An arginine projects from a helix of the ferric uptake regulation protein, a bacterial regulator of iron metabolism, and meets two acidic side chains and a stretch of backbone from a 64-residue minibinder.

The target's sequence is: MKRAKKKAFSEFIAQKGLKSTRQRDIILDFFLSSSEHMSLEELYLKLRAKHPAIGYATVYRTLKLFAESGIAREIQFGDGQTRYEHVTEGEHHDHLVCTRCGAIAEFENETIEKLQDEIAAGYGFLIKTHKLELYGLCAKCRR

The binder starts as: QRERRISALELMGLLDEFTGHNEREVNELRRIVAREARSVRIGRFTYYLLEDVEAILREWRRRR

Backbone model:
């Protein structure tokens, strides 16, 4: 799974006429092993802790390459922040987003998806994809 | 009129374009912005005032 994504990314890099670099490999390994929804700022700070030679510009460009290659999805939420998640085949998650602190909870609910299908069918639509983002206050911010 | 704010990602895109993809200059400018531009923290995220970033870029170009 990780090996297949590394191979796919390596092939994408070669197709772009770019050479493999150790710093990109370090960022890739970290990204594939880490939590799901990091911004550029968060990723950079965590990488710098173990790899201080990696510059901010390198992380930025590498994330853009991840998105172009399809191994990462850029998700822009209503708070104006873009977060990166690695794409996992066959998985789909909807999001709860705290408008005060930016906390994200993932969920998947078959009943909601069935209702979406029923609504779409009533209008003659076949759903191919959907995005569902719910904005509110997390348990901590409700106080 | 409200002051426009940009995220760290938007900042890096702006700096990358401004410098013509010069990593050394991008990193230097980012450090200057982090030190000198007004910013706000909303939740766990930092946003920079675009007007301050633009002023930093104008001064940078003037010195070059």
């Amino acid at each position: 799974m990780k090996r297949a994504k590394k191979k796919a990314f390596s092939e994408f890099i070669a197709q772009k006429g770019l050479k493999s670099t150790r710093q990109r490999d370090i960022i890739l390994d970290f990204f594939l092993s880490s939590s799901e929804h990091m911004s550029l700022e968060e990723l950079y700070l965590k990488l710098r802790a173990k790899h201080p030679a990696i510059g901010y510009a390198t992380v930025y460009r590498t994330l853009k390459l991840f998105a172009e290659s399809g191994i990462a999805r850029e998700i822009q939420f209503g708070d104006g922040q873009t977060r990166y998640e690695h794409v996992t085949e066959g998985e789909h998650h909807d999001h709860l987003v705290c408008t005060r602190c930016g906390a994200i909870a993932e969920f998947e609910n078959e009943t909601i998806e069935k209702l979406q299908d029923e609504i779409a069918a009533g209008y003659g639509f076949l759903i191919k994809t959907h995005k569902l983002e719910l904005y509110g206050l997390c348990a901590k911010c409700r106080r | 009129q409200r002051e426009r704010r940009i995220s760290a990602l938007e900042l890096m895109g702006l700096l990358d374009e401004f410098t013509g993809h010069n990593e050394r200059e991008v990193n230097e400018l980012r450090r200057i912005v982090a030190r000198e531009a007004r910013s706000v923290r909303i939740g766990r995220f930092t946003y920079y005032l675009l007007e301050d970033v633009e002023a930093i870029l104008r001064e940078w170009r003037r010195r070059r």

That arginine is the target's Arg61. Beside it, Leu40, Tyr56, Ala57 and Tyr60 form a largely nonpolar patch that receives the binder's first two helices, while the target's more polar Ser39, Glu41, Glu42, Gln81 and Arg83 face a binder strand and loop. Every structure and every effect on binding described here comes from a predictive model's assessment of the interface, not from measurement.

The mutation D16H replaces the binder's Asp16, which lies against target Tyr60 and forms a salt bridge with Arg61. The variant is inferior to the start by the score and cannot be placed reliably on the target. Histidine may give up the charge pairing without supplying a good fit in return.

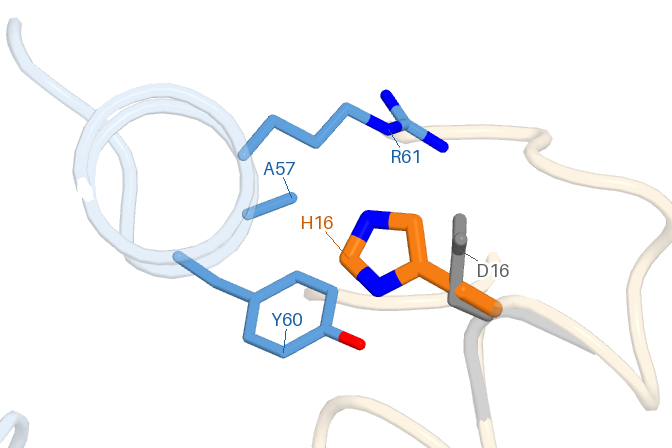
D16H is overlaid on the earlier pose near target Tyr60 and Arg61, with the old side chain gray, the new one orange and target residues blue. Here and below, any dashes link polar atoms that lie close in one sampled model; the text counts only contacts that most of the models share.

L9W and R44L come together. The binder's Leu9 nestles among target Leu40, Tyr60 and Thr82, while its Arg44 pairs with target Glu42, hydrogen-bonds to the Gly102 backbone and sits near the like charge of Arg83. A weaker binder is expected, with no dependable pose. Tryptophan may be too bulky here, though neither mutation is isolated.

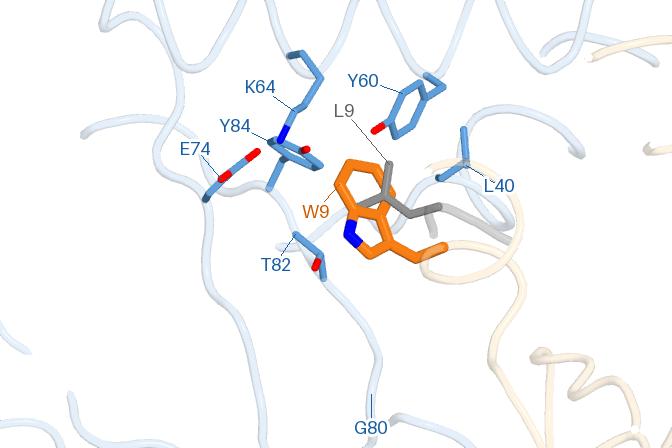
L9W is shown among target Leu40, Tyr60 and Thr82.

D16E lengthens the binder's acid beside target Arg61, and F45L removes a ring that rests on target Ser39, Gln81 and Arg83. By the score this pair is inferior, and its placement is uncertain. Altered reach or loss of the flat ring could be responsible.

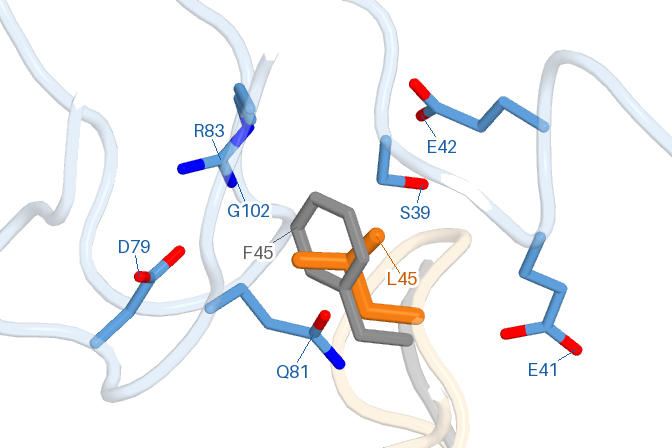
F45L appears beside target Ser39, Gln81 and Arg83.

I42K puts a charge on a binder position with no steady target contact, while F45M exchanges the same ring for a flexible chain. The variant is expected to bind more weakly. The model settles on no clear arrangement, so contacts cannot explain why.

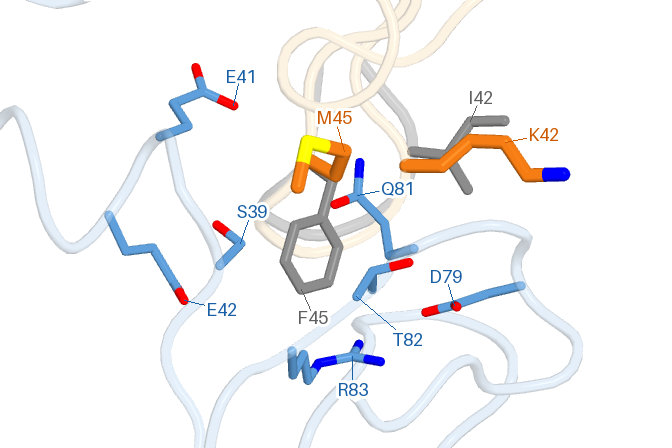
F45M and I42K are overlaid on the earlier pose, with target Ser39, Gln81 and Arg83.

E23R reverses the charge of the binder's Glu23, which touches target Ala57 and forms a salt bridge with Arg61. The result is inferior by the score and lacks a reliable pose. Repulsion between the two arginines is a likely cause.

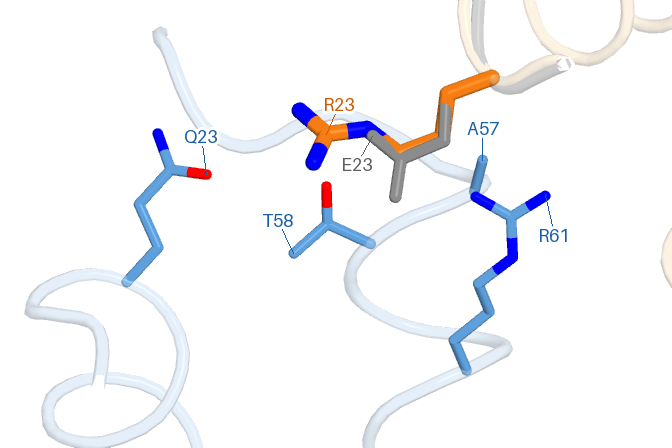
E23R is overlaid on the earlier pose beside target Ala57 and Arg61.

M12L alters the binder methionine that spans target Leu40, Tyr56, Ala57 and Tyr60, and F45N puts a small amide in place of the strand's phenylalanine. Predicted binding weakens, and the docking is unresolved. Either mutation could cost nonpolar contact.

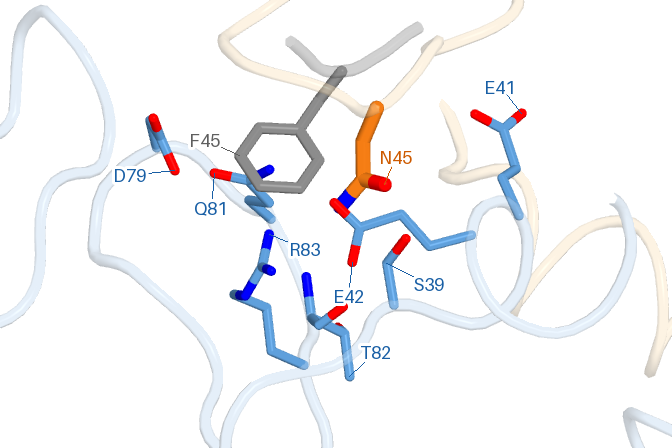
F45N is drawn with target Ser39, Gln81 and Arg83.

R44G strips away the binder side chain that reaches target Glu42 and Gly102. The variant is about level by the score, so the starting design stays. Glycine makes no lasting contact, but the binder's Phe45 now meets target Glu42. That contact, or relief of repulsion from target Arg83, may offset the lost bonds.

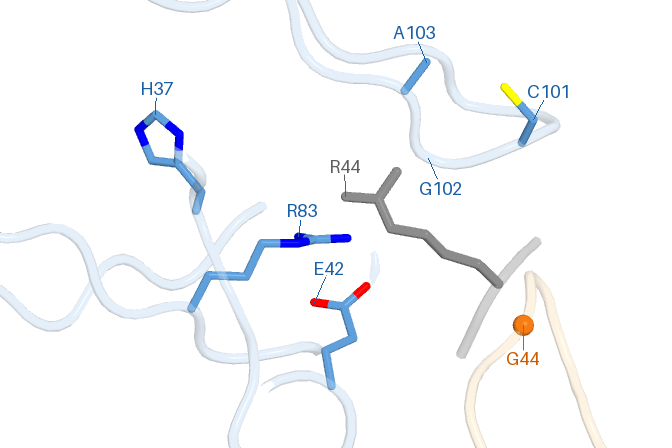
R44G is shown near target Glu42, Arg83 and Gly102.

R30V shortens a residue on the binder's second helix that leans on target Tyr56. A far stronger binder is expected, and it becomes the best design so far. Valine keeps the tyrosine contact, and the binder's Ala8 gains one with target Glu41. A compact nonpolar group probably covers the ring without the cost of confining a long, charged chain.

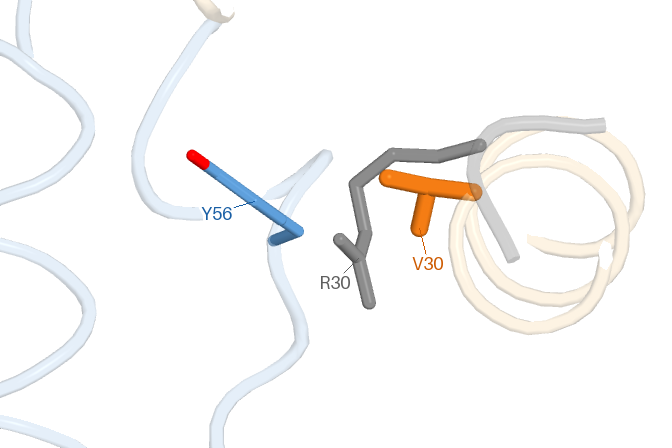
R30V faces target Tyr56.

On this new background, N22D changes a binder loop residue that grazes target Arg61, and F45M again replaces the ring lying on target Ser39, Gln81 and Arg83. The variant is far inferior by the score, with no trustworthy pose. Every replacement of Phe45 has accompanied a setback, which suggests that the ring matters, although it is never changed alone.

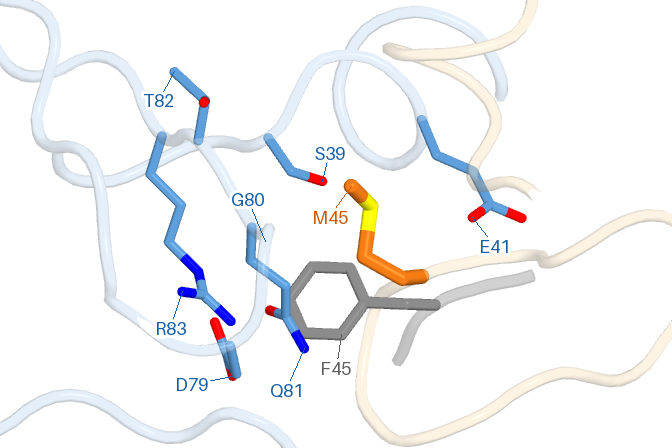
F45M is seen against target Ser39, Gln81 and Arg83.

E23D trims the binder's Glu23, which at this stage touches target Ala57, hydrogen-bonds to Thr58 and pairs with Arg61. It proves superior by the score and is carried forward. Aspartate keeps Ala57 and the salt bridge but lets go of Thr58, and the binder's Met12 loses touch with target Ala57. The shorter acid may hold the arginine with less loss of freedom.

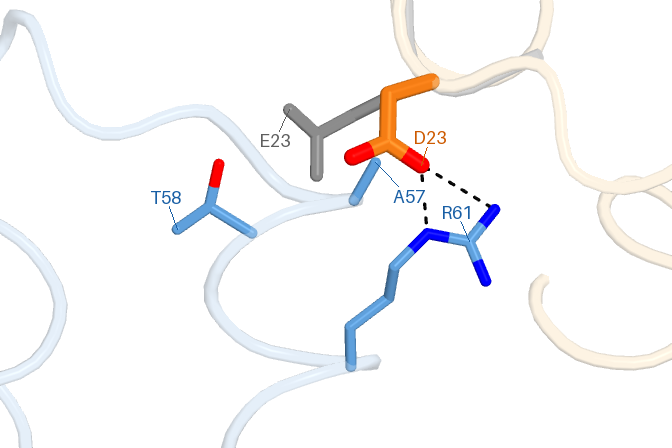
E23D is shown with target Ala57, Thr58 and Arg61.

N22V changes the binder's glancing contact with target Arg61, while N27G removes an amide that hydrogen-bonds to the backbone of target Tyr56 and Ala57. Much weaker binding is expected, and no convincing complex emerges. Glycine cannot make those side-chain bonds and may loosen the helix, though the valine could also contribute.

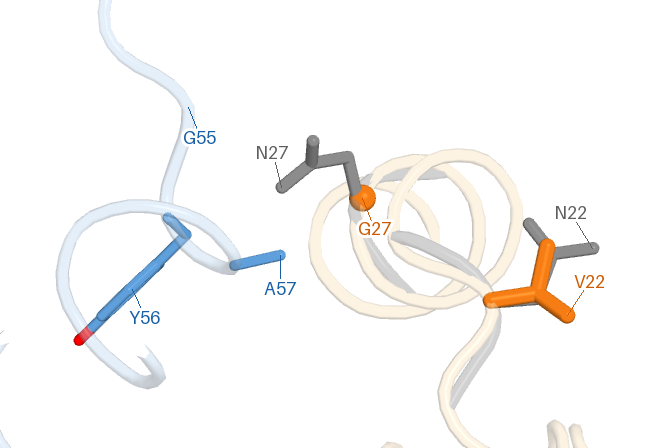
N27G and N22V are overlaid on the earlier pose, with target Gly55, Tyr56 and Ala57.

V30R restores arginine where the binder's valine covers target Tyr56. By the score, the reversion is far inferior. Arginine still reaches the ring, and the binder's Met12 regains target Ala57, so the kind of side chain against the tyrosine seems to matter more than contact alone.

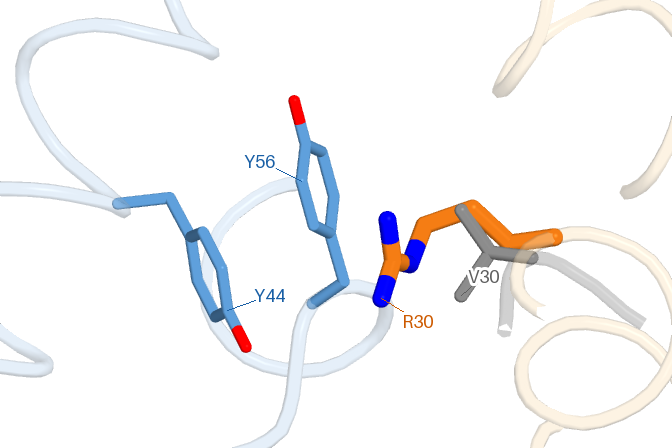
V30R appears with target Tyr44 and Tyr56.

A8V enlarges a binder alanine beside target Glu41, and D16M replaces the aspartate that meets target Tyr60 and Arg61. The pair is expected to bind more strongly, and both mutations are kept. Valine adds a contact with target Tyr56, while methionine gives up the salt bridge and lies along Ala57, Tyr60 and Arg61. Broader nonpolar coverage plausibly outweighs the lost charge, but the credit cannot be divided.

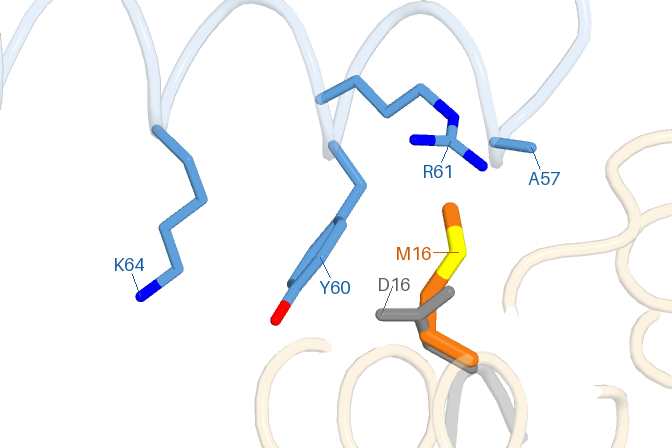
D16M is drawn beside target Ala57, Tyr60 and Arg61.

N27D makes an acid of the binder amide that touches target Gly55 and bonds to the backbone of Tyr56 and Ala57; R44P removes the arginine at target Glu42 and Gly102. Expected binding is essentially unchanged, and neither is adopted. Aspartate preserves the amide's contacts, and proline rests on target Cys101. Aspartate and asparagine have similar reach, so both can probably accept hydrogen bonds from the same backbone groups.

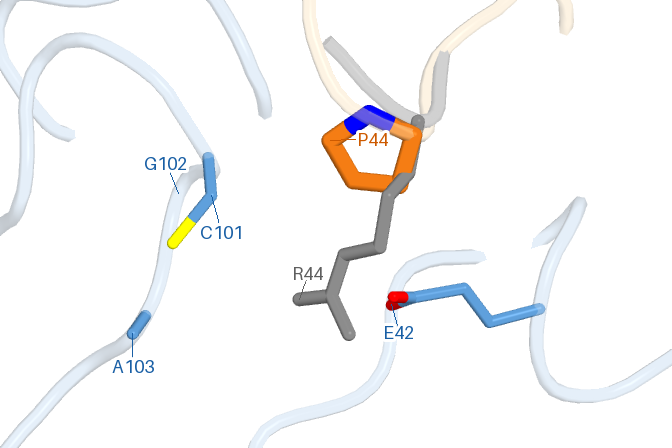
R44P is shown near target Glu42, Cys101 and Gly102.

M12D and R44E introduce acids where the binder's methionine covers target Leu40, Tyr56 and Tyr60 and its arginine pairs with target Glu42. This variant is far inferior by the score and has no well-defined placement. Burying a charge in the nonpolar patch is probably costly, and repulsion from Glu42 may add to the penalty.

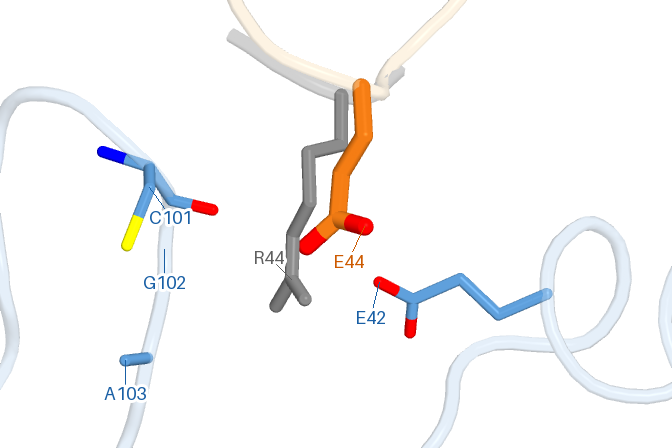
R44E is overlaid on the earlier pose near target Glu42 and Gly102.

V30R is tried again at the contact with target Tyr56, now in a binder carrying Val8 and Met16. A weaker binder is expected. The tyrosine contact persists, but the binder's Asn27 parts from target Gly55. The apparent preference for valine thus survives changes nearby.

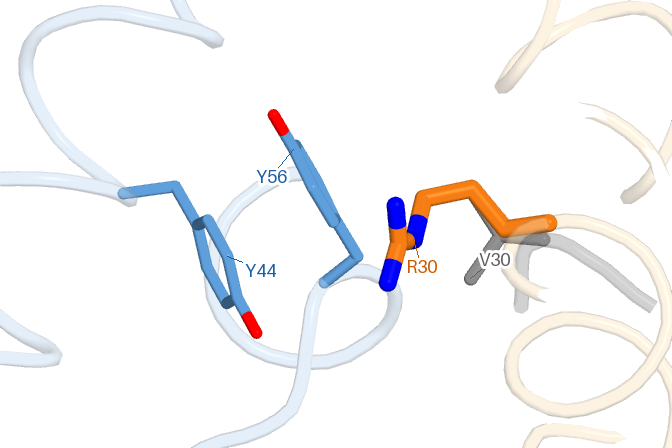
V30R is seen beside target Tyr56 and Tyr44.

R44Y replaces the binder arginine at target Glu42 and Gly102, and Y47N replaces a strand tyrosine that touches and hydrogen-bonds to target Gln81. Superior by the score, this becomes the best design so far. The binder's new Tyr44 lies against target Glu42, Leu45 and Lys46 and makes a backbone hydrogen bond with Ser39, whereas its Asn47 only brushes Gln81. The ring's broad contact may help, although the two mutations are not tested apart.

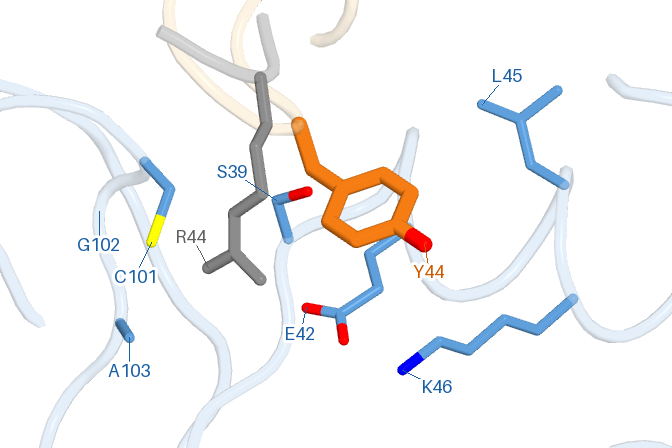
R44Y is shown among target Ser39, Glu42, Leu45 and Lys46.

N27Y puts a ring in place of the binder amide bonded to the backbone of target Tyr56 and Ala57, and Y44D replaces the tyrosine lying on target Glu42, Leu45 and Lys46. Binding is predicted to be far weaker. The binder's Tyr27 finds no steady partner, and its Asp44 scarcely reaches target Glu41. Target Ala57 loses the binder's Met16 and Val26 and gains its Met12, while the binder's Leu9 meets target Tyr84. Losing both sets of contacts appears to shift the helices.

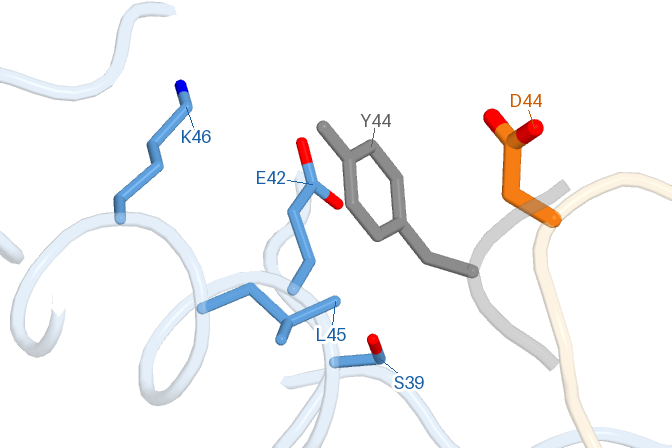
Y44D is drawn with target Ser39, Glu42, Leu45 and Lys46.

N27T changes only the binder asparagine beside target Gly55, Tyr56 and Ala57. The variant is inferior by the score. Threonine holds no stable contact, probably because its short, branched side chain cannot reach the target's backbone.

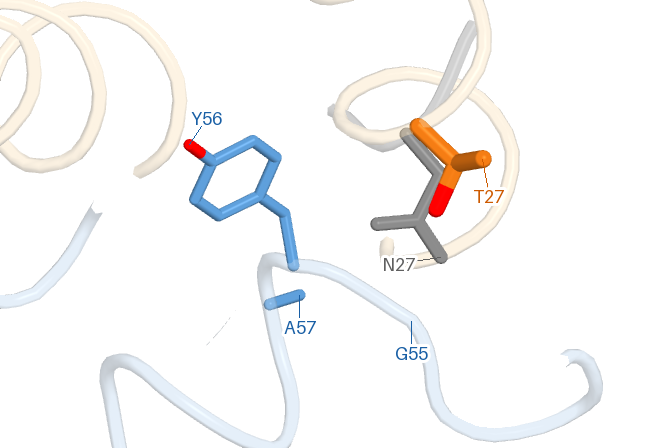
N27T appears beside target Gly55, Tyr56 and Ala57.

The best design overall carries A8V, D16M, E23D, R30V, R44Y and Y47N. It is far superior to the start by the score, and its interface is predicted with confidence.

Its sequence is: QRERRISVLELMGLLMEFTGHNDREVNELVRIVAREARSVRIGYFTNYLLEDVEAILREWRRRR

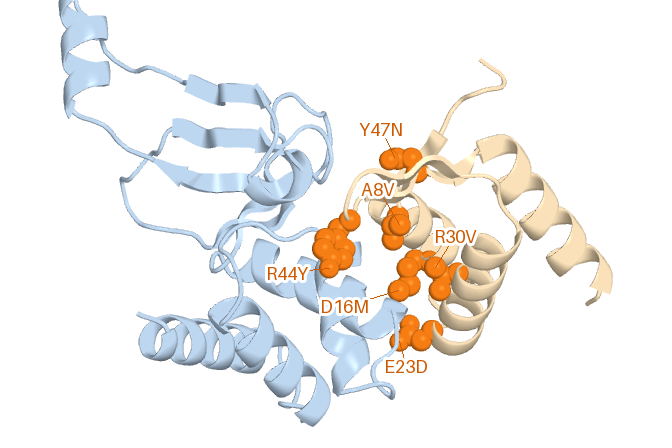
The whole final complex is shown with the target pale blue, the binder pale orange and the side chains that differ from the start as orange spheres.

The predictions favor a binder that covers the target's Leu40, Tyr56, Ala57 and Tyr60 with nonpolar side chains of moderate size, here Val8, Leu9, Met12, Met16, Val26 and Val30. The clearest single preference is valine over arginine at binder position 30. Around that core, they favor a short acid at position 23 to pair with target Arg61, and a hydrogen-bond acceptor of asparagine's reach at position 27 to meet the backbone of target Tyr56 and Ala57.

On the polar side, the favored binder keeps Phe45 against target Ser39, Gln81 and Arg83, and its Thr46, never varied, hydrogen-bonds to target Glu41. Binder position 44 needs no positive charge, and tyrosine there does well in combination with Asn47. The predictions argue against arginine at binder positions 23 and 30, histidine at 16 and threonine at 27. With less certainty, because the evidence comes from paired mutations, they also disfavor tryptophan at 9, acids at 12 or 44, glycine or tyrosine at 27, and loss of the ring at 45.